The target is a MYND-type domain-containing protein from Auriculariales sp. MPI-PUGE-AT-0066.

Target sequence: MSLSSRPDTMLFTLIEQFEELYMCGGPSCLRRAEELEKPLRKCQRCRLLRYCSTDCQLEGWNWQQSPHKITCKMIPRFTAILGNVNETHGHIDNVSERIYRAVEDAGVSWHDGDLVATALSKLIFLREAIERT

Starting nanobody, numbered sequentially along the chain: QVQLVESGGGLVQAGGSLRLSCAASESSVSTGEMGWFRQAPGPEREFVATISWYGDSTYYRNSVKGRFTISRDNAKNTVYLQMNNMKPEDTAVYYCAAYGGDEKNPGKFKFYWGQGTQVTVSS

Modelled complex:
């Protein structure tokens, strides 16, 4: 099942859950800021991915299966939509409808949404393996 | 209730092949990432391979790249791990895992784990 069949919650839930982890986006690192005892640098373009070092950032940028260099420019379009929906306190109870409409109004590709979701979910998945050990 | 059921483990000689399967009991599980981890004798469980529901994007541990292939059958909610040219160091309990839809909290993701299946590679 792709995000195109359920655009209202999946990607934006992944974005929120990824933010909550507050972890290095280097696929060989994935450590949280508290485990490293130092702050992480946020990517200035996407403002979502964070890195503990330039080496981790380069690894994430060129990560063969889900390179940040592909998704980096896509992410801000989706996070802007999420921020806009959250900031409007209208009486509309159907958040799903608002998200769907905002994505269509912005002309953002749901295929790009699938790529972003893939990148984030893989990092979250890999991180979970570390926590289970 | 979501369950992951592994099958296909067993004993194989070095250089041989095995195919693991992992079936999800609900389609909600297959809305994200699925994959395999393994645990040899010792404390550490290690990543083996993942595949995304979104466009069949795969990722492998370096030591299995070129020998193992992960795939999925969306109609069956099943993920497969084809393990070729197996080596004694591949001996482990293999666990299926999924990061998929949470039936108790719609619109949220959670992790699901199988019970594990033993794979033993004899020399």
């Amino acid at each position: 099942m792709s995000l195109s069949s359920r655009p209202d919650t999946m990607l934006f839930t992944l974005i929120e859950q990824f933010e909550e982890l507050y972890m290095c986006g280097g696929p060989s690192c994935l450590r949280r800021a508290e485990e490293l005892e130092k702050p992480l640098r946020k990517c200035q373009r996407c403002r979502l991915l964070r890195y503990c070092s330039t080496d981790c950032q380069l690894e994430g940028w060129n990560w063969q299966q889900s390179p940040h260099k592909i998704t980096c420019k896509m992410i801000p379009r989706f996070t802007a939509i999420l921020g806009n929906v959250n900031e409007t306190h209208g009486h509309i109870d159907n958040v799903s409808e608002r998200i769907y409409r905002a994505v269509e109004d912005a002309g953002v590709s749901w295929h790009d949404g699938d790529l972003v979701a893939t990148a984030l979910s893989k990092l979250i998945f890999l991180r979970e393996a570390i926590e289970r050990t | 209730q979501v369950q992951l059921v592994e099958s296909g483990g067993g004993l194989v000689q070095a250089g041989g092949s095995l195919r693991l399967s992992c079936a999800a009991s609900e389609s909600s599980v297959s809305t994200g990432e699925m994959g395999w981890f393994r645990q040899a004798p010792g404390p550490e469980r290690e990543f083996v391979a993942t595949i995304s529901w979104y466009g069949d994007s795969t990722y492998y541990r370096n030591s299995v790249k070129g020998r193992f292939t992960i795939s999925r059958d969306n109609a069956k909610n099943t993920v497969y791990l084809q393990m070729n040219n197996m080596k004694p160091e591949d001996t482990a309990v293999y666990y299926c895992a999924a990061y998929g839809g949470d039936e108790k909290n719609p619109g949220k993701f959670k992790f699901y784990w199988g019970q594990g299946t033993q794979v033993t590679v004899s020399s």

Every structure and effect described here is a prediction, and none rests on a binding measurement.

## Round 1: E33T/F111I

E33T/F111I leaves predicted binding essentially unchanged. In CDR1, E33 forms a salt bridge with target K122 and a hydrogen bond to S121. Threonine gives up both, but bonds to target T118 and stays against F125 as the binder repositions. In CDR3, I111 meets the same target residues as the phenylalanine: I124, F125 and E128. Gains and losses seem to cancel, and the starting nanobody remains the working design.

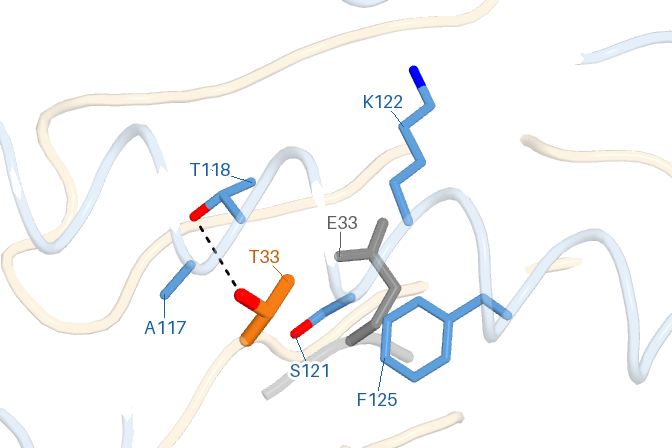
E33T, with the old side chain gray, the new one orange, and target residues including T118, S121, K122 and F125 blue. Throughout, dashed lines are the polar contacts of just the one model drawn; the text goes by what most predictions agree on, which may be fewer bonds.

## Round 2: S52Y/F111S

The calculation strongly disfavors S52Y/F111S and finds no reliable placement for the binder. Tyrosine may be too bulky for the CDR2 site where S52 bonds to target K122, while serine at 111 would uncover the target's hydrophobic I124 and F125. Neither idea can be checked without a dependable structure, and both changes are dropped.

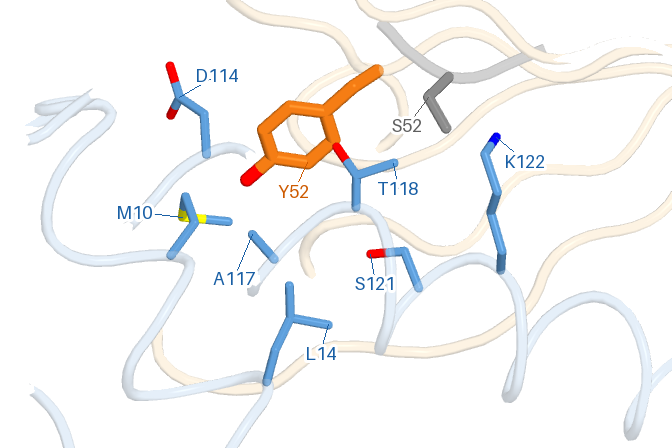
S52Y, shown with target residues including D114, T118, S121 and K122.

## Round 3: G32F

G32F, in CDR1, is predicted to boost binding and enters the working design. Neither residue makes a consistent contact with the target. Elsewhere, binder F47 gains contact with target F125, while binder E33 loses its salt bridge. These exchanges do not explain the gain, though replacing a flexible glycine might steady the loop.

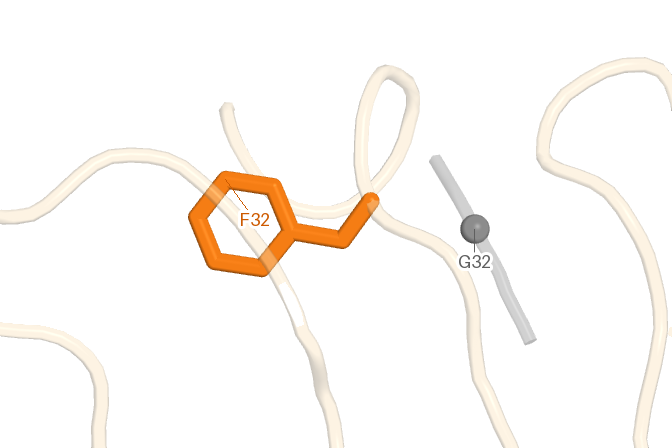
G32F, with no target residue near enough to be drawn.

## Round 4: G55N/G107R

With G55N/G107R, predicted binding is improved, and both changes are kept. G107 in CDR3 only grazes target T13 and Q17, whereas the long arginine reaches target I92 and donates a hydrogen bond to S96. The binder resettles, and its E33 recovers the salt bridge. N55 in CDR2 makes no lasting contact, so arginine is the likelier contributor, although the two are not tested apart.

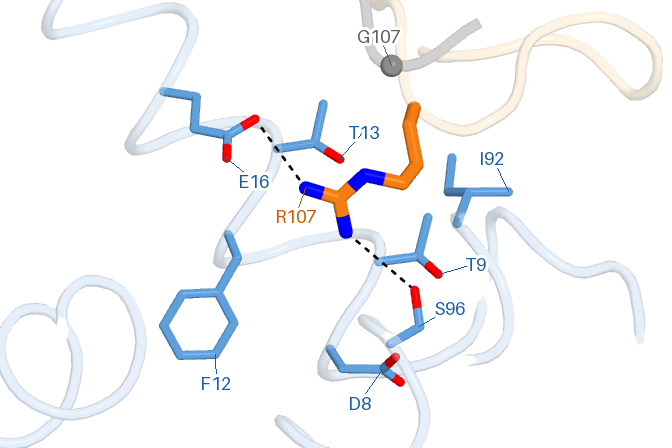
G107R with target residues including T13, I92 and S96.

## Round 5: T31I/S52N/K108R

The predicted effect of T31I/S52N/K108R is neutral, so the working design stands. In CDR3, R108 lies along target Q17 and forms a salt bridge with E20. However, I31 in CDR1 loses threonine's contacts with target S5 and M10, and N52 loses serine's hydrogen bond to target K122. A useful change may be masked by its companions.

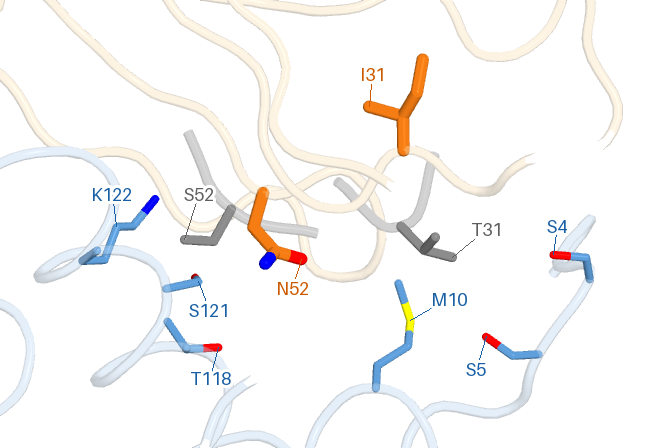
S52N and T31I with target residues including S5, M10, T118 and K122.

## Round 6: Y54S/Y99F

Y54S/Y99F is expected to reduce affinity sharply and is discarded. In CDR2, Y54 bonds to target H111 and rests against D114 and L115; serine retains only D114. In CDR3, F99 still covers target I124 and F125 and adds L14, but lacks the hydroxyl that bonds to Q17. Either loss, or both, could be responsible.

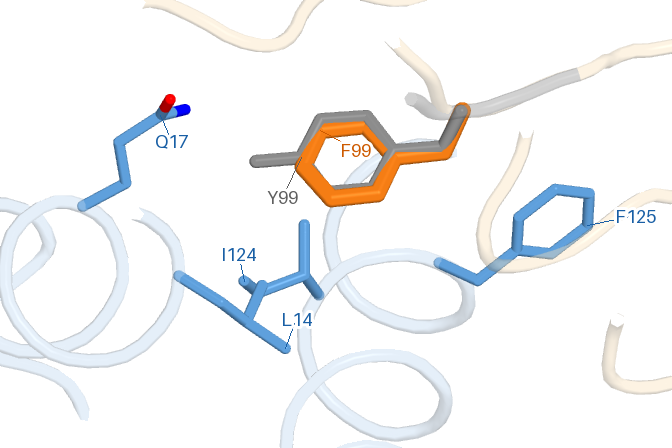
Y99F beside target L14, Q17, I124 and F125.

## Round 7: G101L

Predicted binding is reduced by G101L, which is not kept. This CDR3 position has no persistent target partner before or after. Binder T31 and W53 lose contact with target M10 while binder F32 gains it, so the effect looks indirect. The loop may need glycine's backbone freedom, but the contacts give no clear answer.

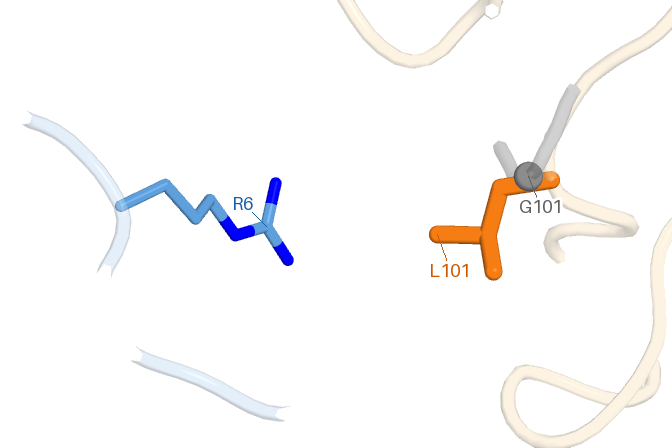
G101L with target R6.

## Round 8: Y99L

Y99L has a negative predicted effect, and the tyrosine stays. Leucine preserves the hydrophobic contacts with target I124 and F125 and adds S121, but the bond to Q17 disappears and the binder moves. This single change suggests that the site suits an aromatic ring with a polar tip better than a purely aliphatic group.

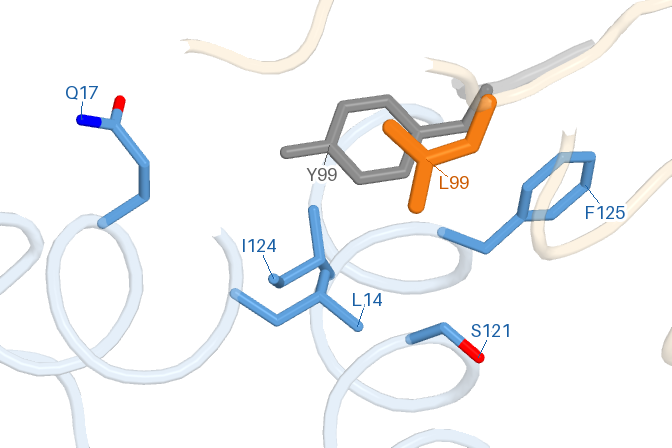
Y99L among target L14, Q17, S121, I124 and F125.

## Round 9: Y54T

Y54T is predicted to diminish binding and is set aside. Like serine in round 6, threonine touches target D114 but loses H111 and L115. Shortening this side chain is therefore costly even on its own, probably because a small residue cannot span as much of the target surface as a ring.

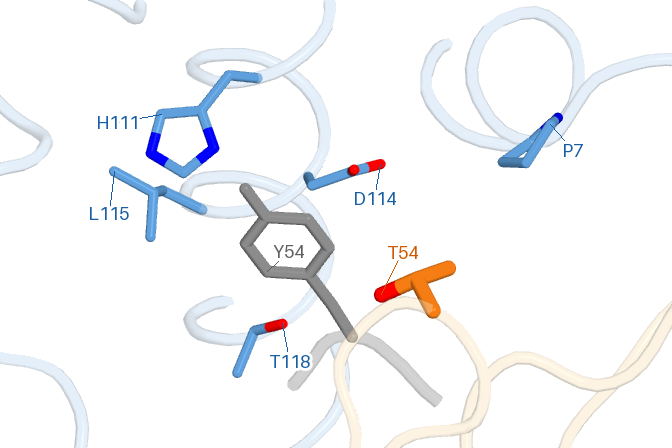
Y54T with target residues including H111, D114 and L115.

## Round 10: Y54S/Y99R/F111V

Predicted binding is greatly reduced by Y54S/Y99R/F111V, and none of these changes is retained. The modelled complex is too uncertain for its contacts to be read. Three aromatic side chains vanish at once, and R99 would bring a charge next to target I124 and F125. Both are plausible penalties, but their shares are unknown.

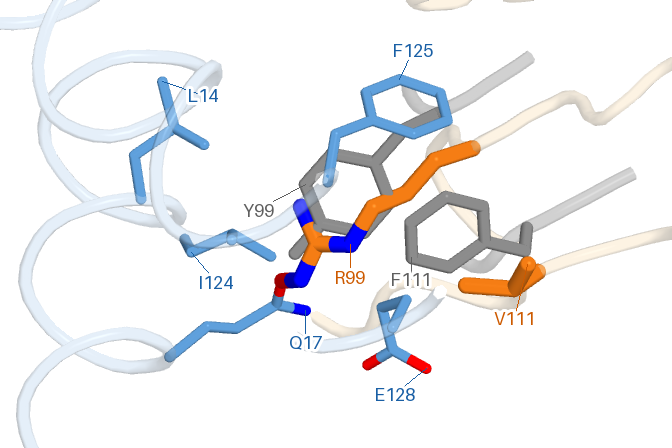
Y99R and F111V with target L14, Q17, I124, F125 and E128.

## Round 11: A98V

A98V is disfavored by the calculation and dropped. Alanine, at the base of CDR3, only brushes target F125, and valine has no regular partner on the target. The binder sits differently, and its F47 loses contact with target F125. The branched side chain may disturb the loop's footing, though the contacts do not establish this.

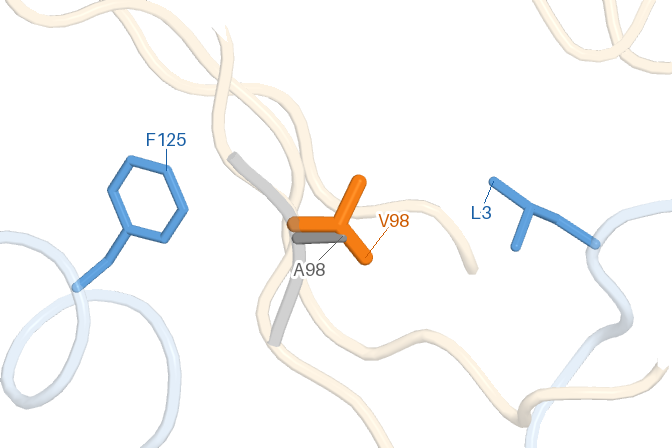
A98V with target L3 and F125.

## Round 12: E33P/T50L

E33P/T50L is expected to enhance affinity, and the pair joins the working design. Proline gives up glutamate's salt bridge and hydrogen bond, sitting instead against target M10, S121 and F125. In CDR2, L50 extends threonine's contact with target F125 to include S121 and K122. Taken together, the changes suggest that nonpolar coverage of this helix can outweigh a charge pair, helped perhaps by the hydrocarbon stem of the lysine.

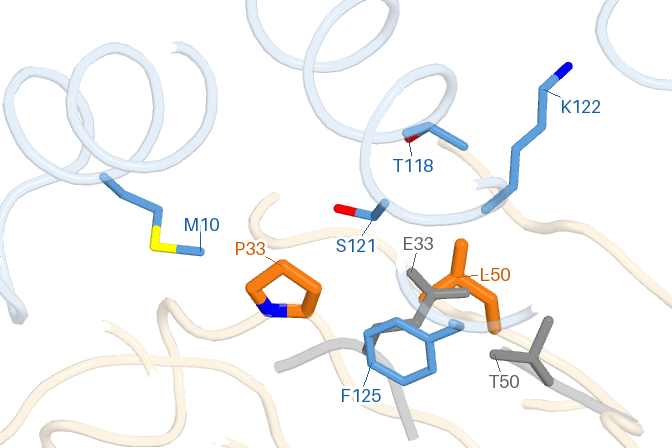
E33P and T50L with target M10, T118, S121, K122 and F125.

## Round 13: S52L/Y99P

For S52L/Y99P, the predicted effect is strongly negative, and the working design stays as it is. S52 now bonds to target D114 and T118, which a leucine side chain cannot do. P99 keeps target F125 but loses tyrosine's contacts with L14 and I124, and it may also distort the CDR3 backbone. The two losses cannot be separated here.

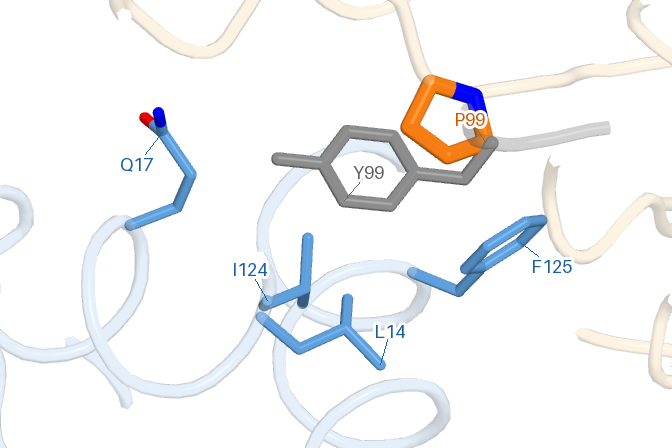
Y99P beside target L14, Q17, I124 and F125.

## Round 14: F32Y/K108R

The calculation favors F32Y/K108R, and both are carried forward. Binder residue 32 only skims target M10 with either ring. R108 turns lysine's marginal approach into a contact with target Q17 and a salt bridge with E20, just as in round 5. Binder Y99 also recovers its bond to target Q17, which had lapsed. Arginine's broad charged group suits a carboxylate, making it the likelier source of the gain, though it is not tested alone.

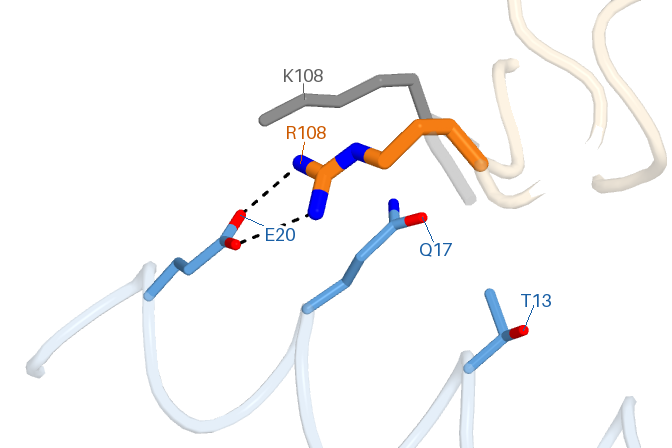
K108R with target T13, Q17 and E20.

## Round 15: Y32F/P33W/Y59F

Y32F/P33W/Y59F improves predicted binding and becomes part of the working design. Position 32 returns to phenylalanine, with no settled contact. W33 keeps proline's contacts with target S121 and F125, reaches M10 and L14, and forms a hydrogen bond to S121. An indole suits this patch, offering a wide nonpolar face and one donor. In CDR2, F59 loses a bond to target W63 but still lies against W63, Q65, K122 and L126. The contacts point to tryptophan, but the result belongs to all three changes.

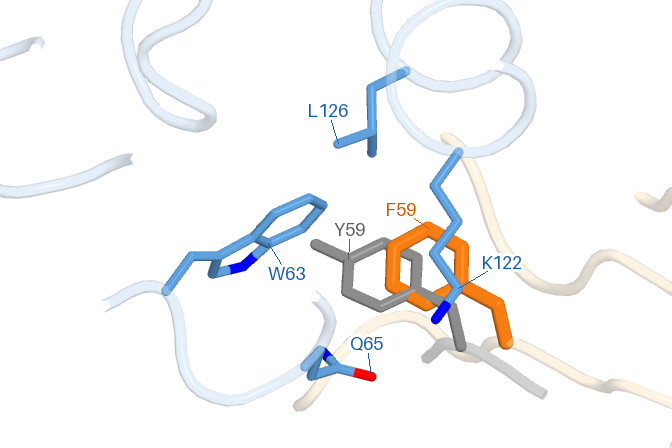
Y59F among target W63, Q65, K122 and L126.

## Round 16: L50I/Y54F/F109K

L50I/Y54F/F109K is predicted to diminish binding severely and is rejected. In CDR3, K109 preserves the backbone bond to target Q17 and the contact with T13, but loses phenylalanine's hold on the hydrophobic M10 and L14. I50 retains only target F125, and F54 loses target M10 and the hydrogen bonds that tyrosine now makes to T118. The loss of nonpolar contact at several sites is a likely cause.

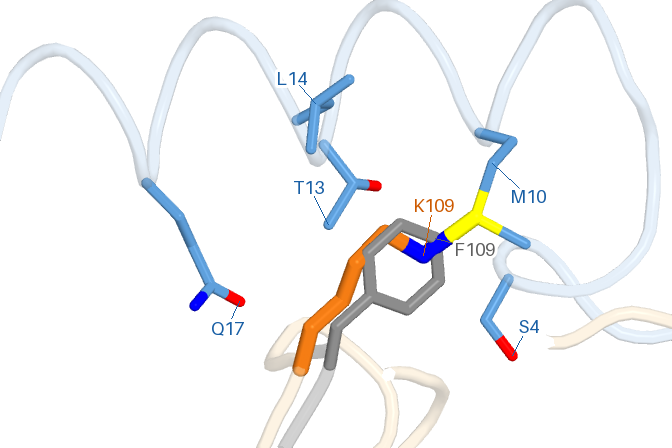
F109K with target residues including M10, T13, L14 and Q17.

## Round 17: L50M/Y54F

With L50M/Y54F, predicted binding is about unchanged, and the pair is not adopted. Methionine covers target S121, K122 and F125 as leucine does. F54 gives up target M10 and the bonds to T118, but keeps D114 and A117 and picks up S2 and L3. The ring thus seems to matter more than its hydroxyl, which suggests that L50I, F109K or both drive the loss in round 16.

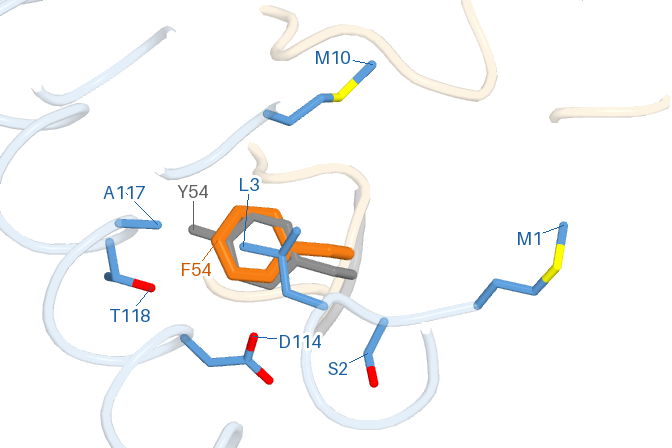
Y54F with target residues including S2, L3, D114, A117 and T118.

## The final design

The best design is the one from round 15, whose predicted binding is greatly improved over the start. It carries G32F/E33W/T50L/G55N/Y59F/G107R/K108R.

Final sequence: QVQLVESGGGLVQAGGSLRLSCAASESSVSTFWMGWFRQAPGPEREFVALISWYNDSTFYRNSVKGRFTISRDNAKNTVYLQMNNMKPEDTAVYYCAAYGGDEKNPRRFKFYWGQGTQVTVSS

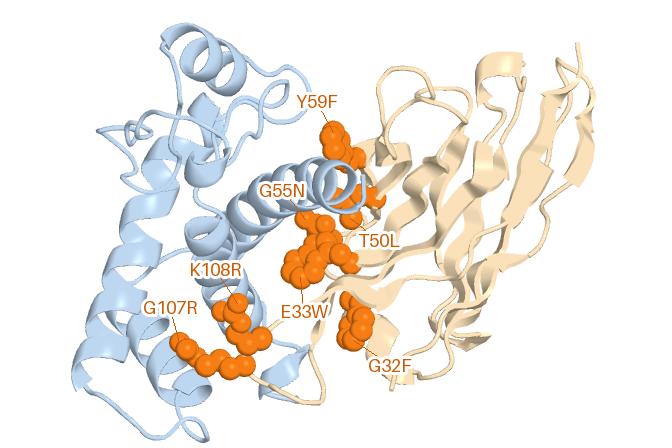
The final complex, with the target pale blue, the binder pale orange, and side chains that differ from the start as orange spheres.

## What this target wants from a binder

The predictions favor broad, largely aromatic coverage of the target's helical surface around M10, L14, S121, I124 and F125. Binder W33, Y99, F109 and F111 supply it, supported by framework F37, F47 and W113. W33 and Y99 also offer hydrogen bonds to target S121 and Q17, respectively. Binder position 50 appears to suit leucine or methionine, which reach across to target K122, and position 54 an aromatic ring. Phenylalanine suffices at 59 to cover target W63 and L126.

At the edge, the favored designs use arginines, with R107 reaching target I92 and R108 pairing with target E20. The salt bridge to target K122 appears dispensable.

The calculation disfavors small residues at binder position 54 and every tested design that replaces Y99. Lysine at 109, serine or valine at 111, and tyrosine or leucine at 52 also look unwise, though they appear only alongside other changes. Binder positions with little direct contact matter too: the predictions prefer phenylalanine to glycine at 32, but disfavor the larger residues tried at A98 and G101.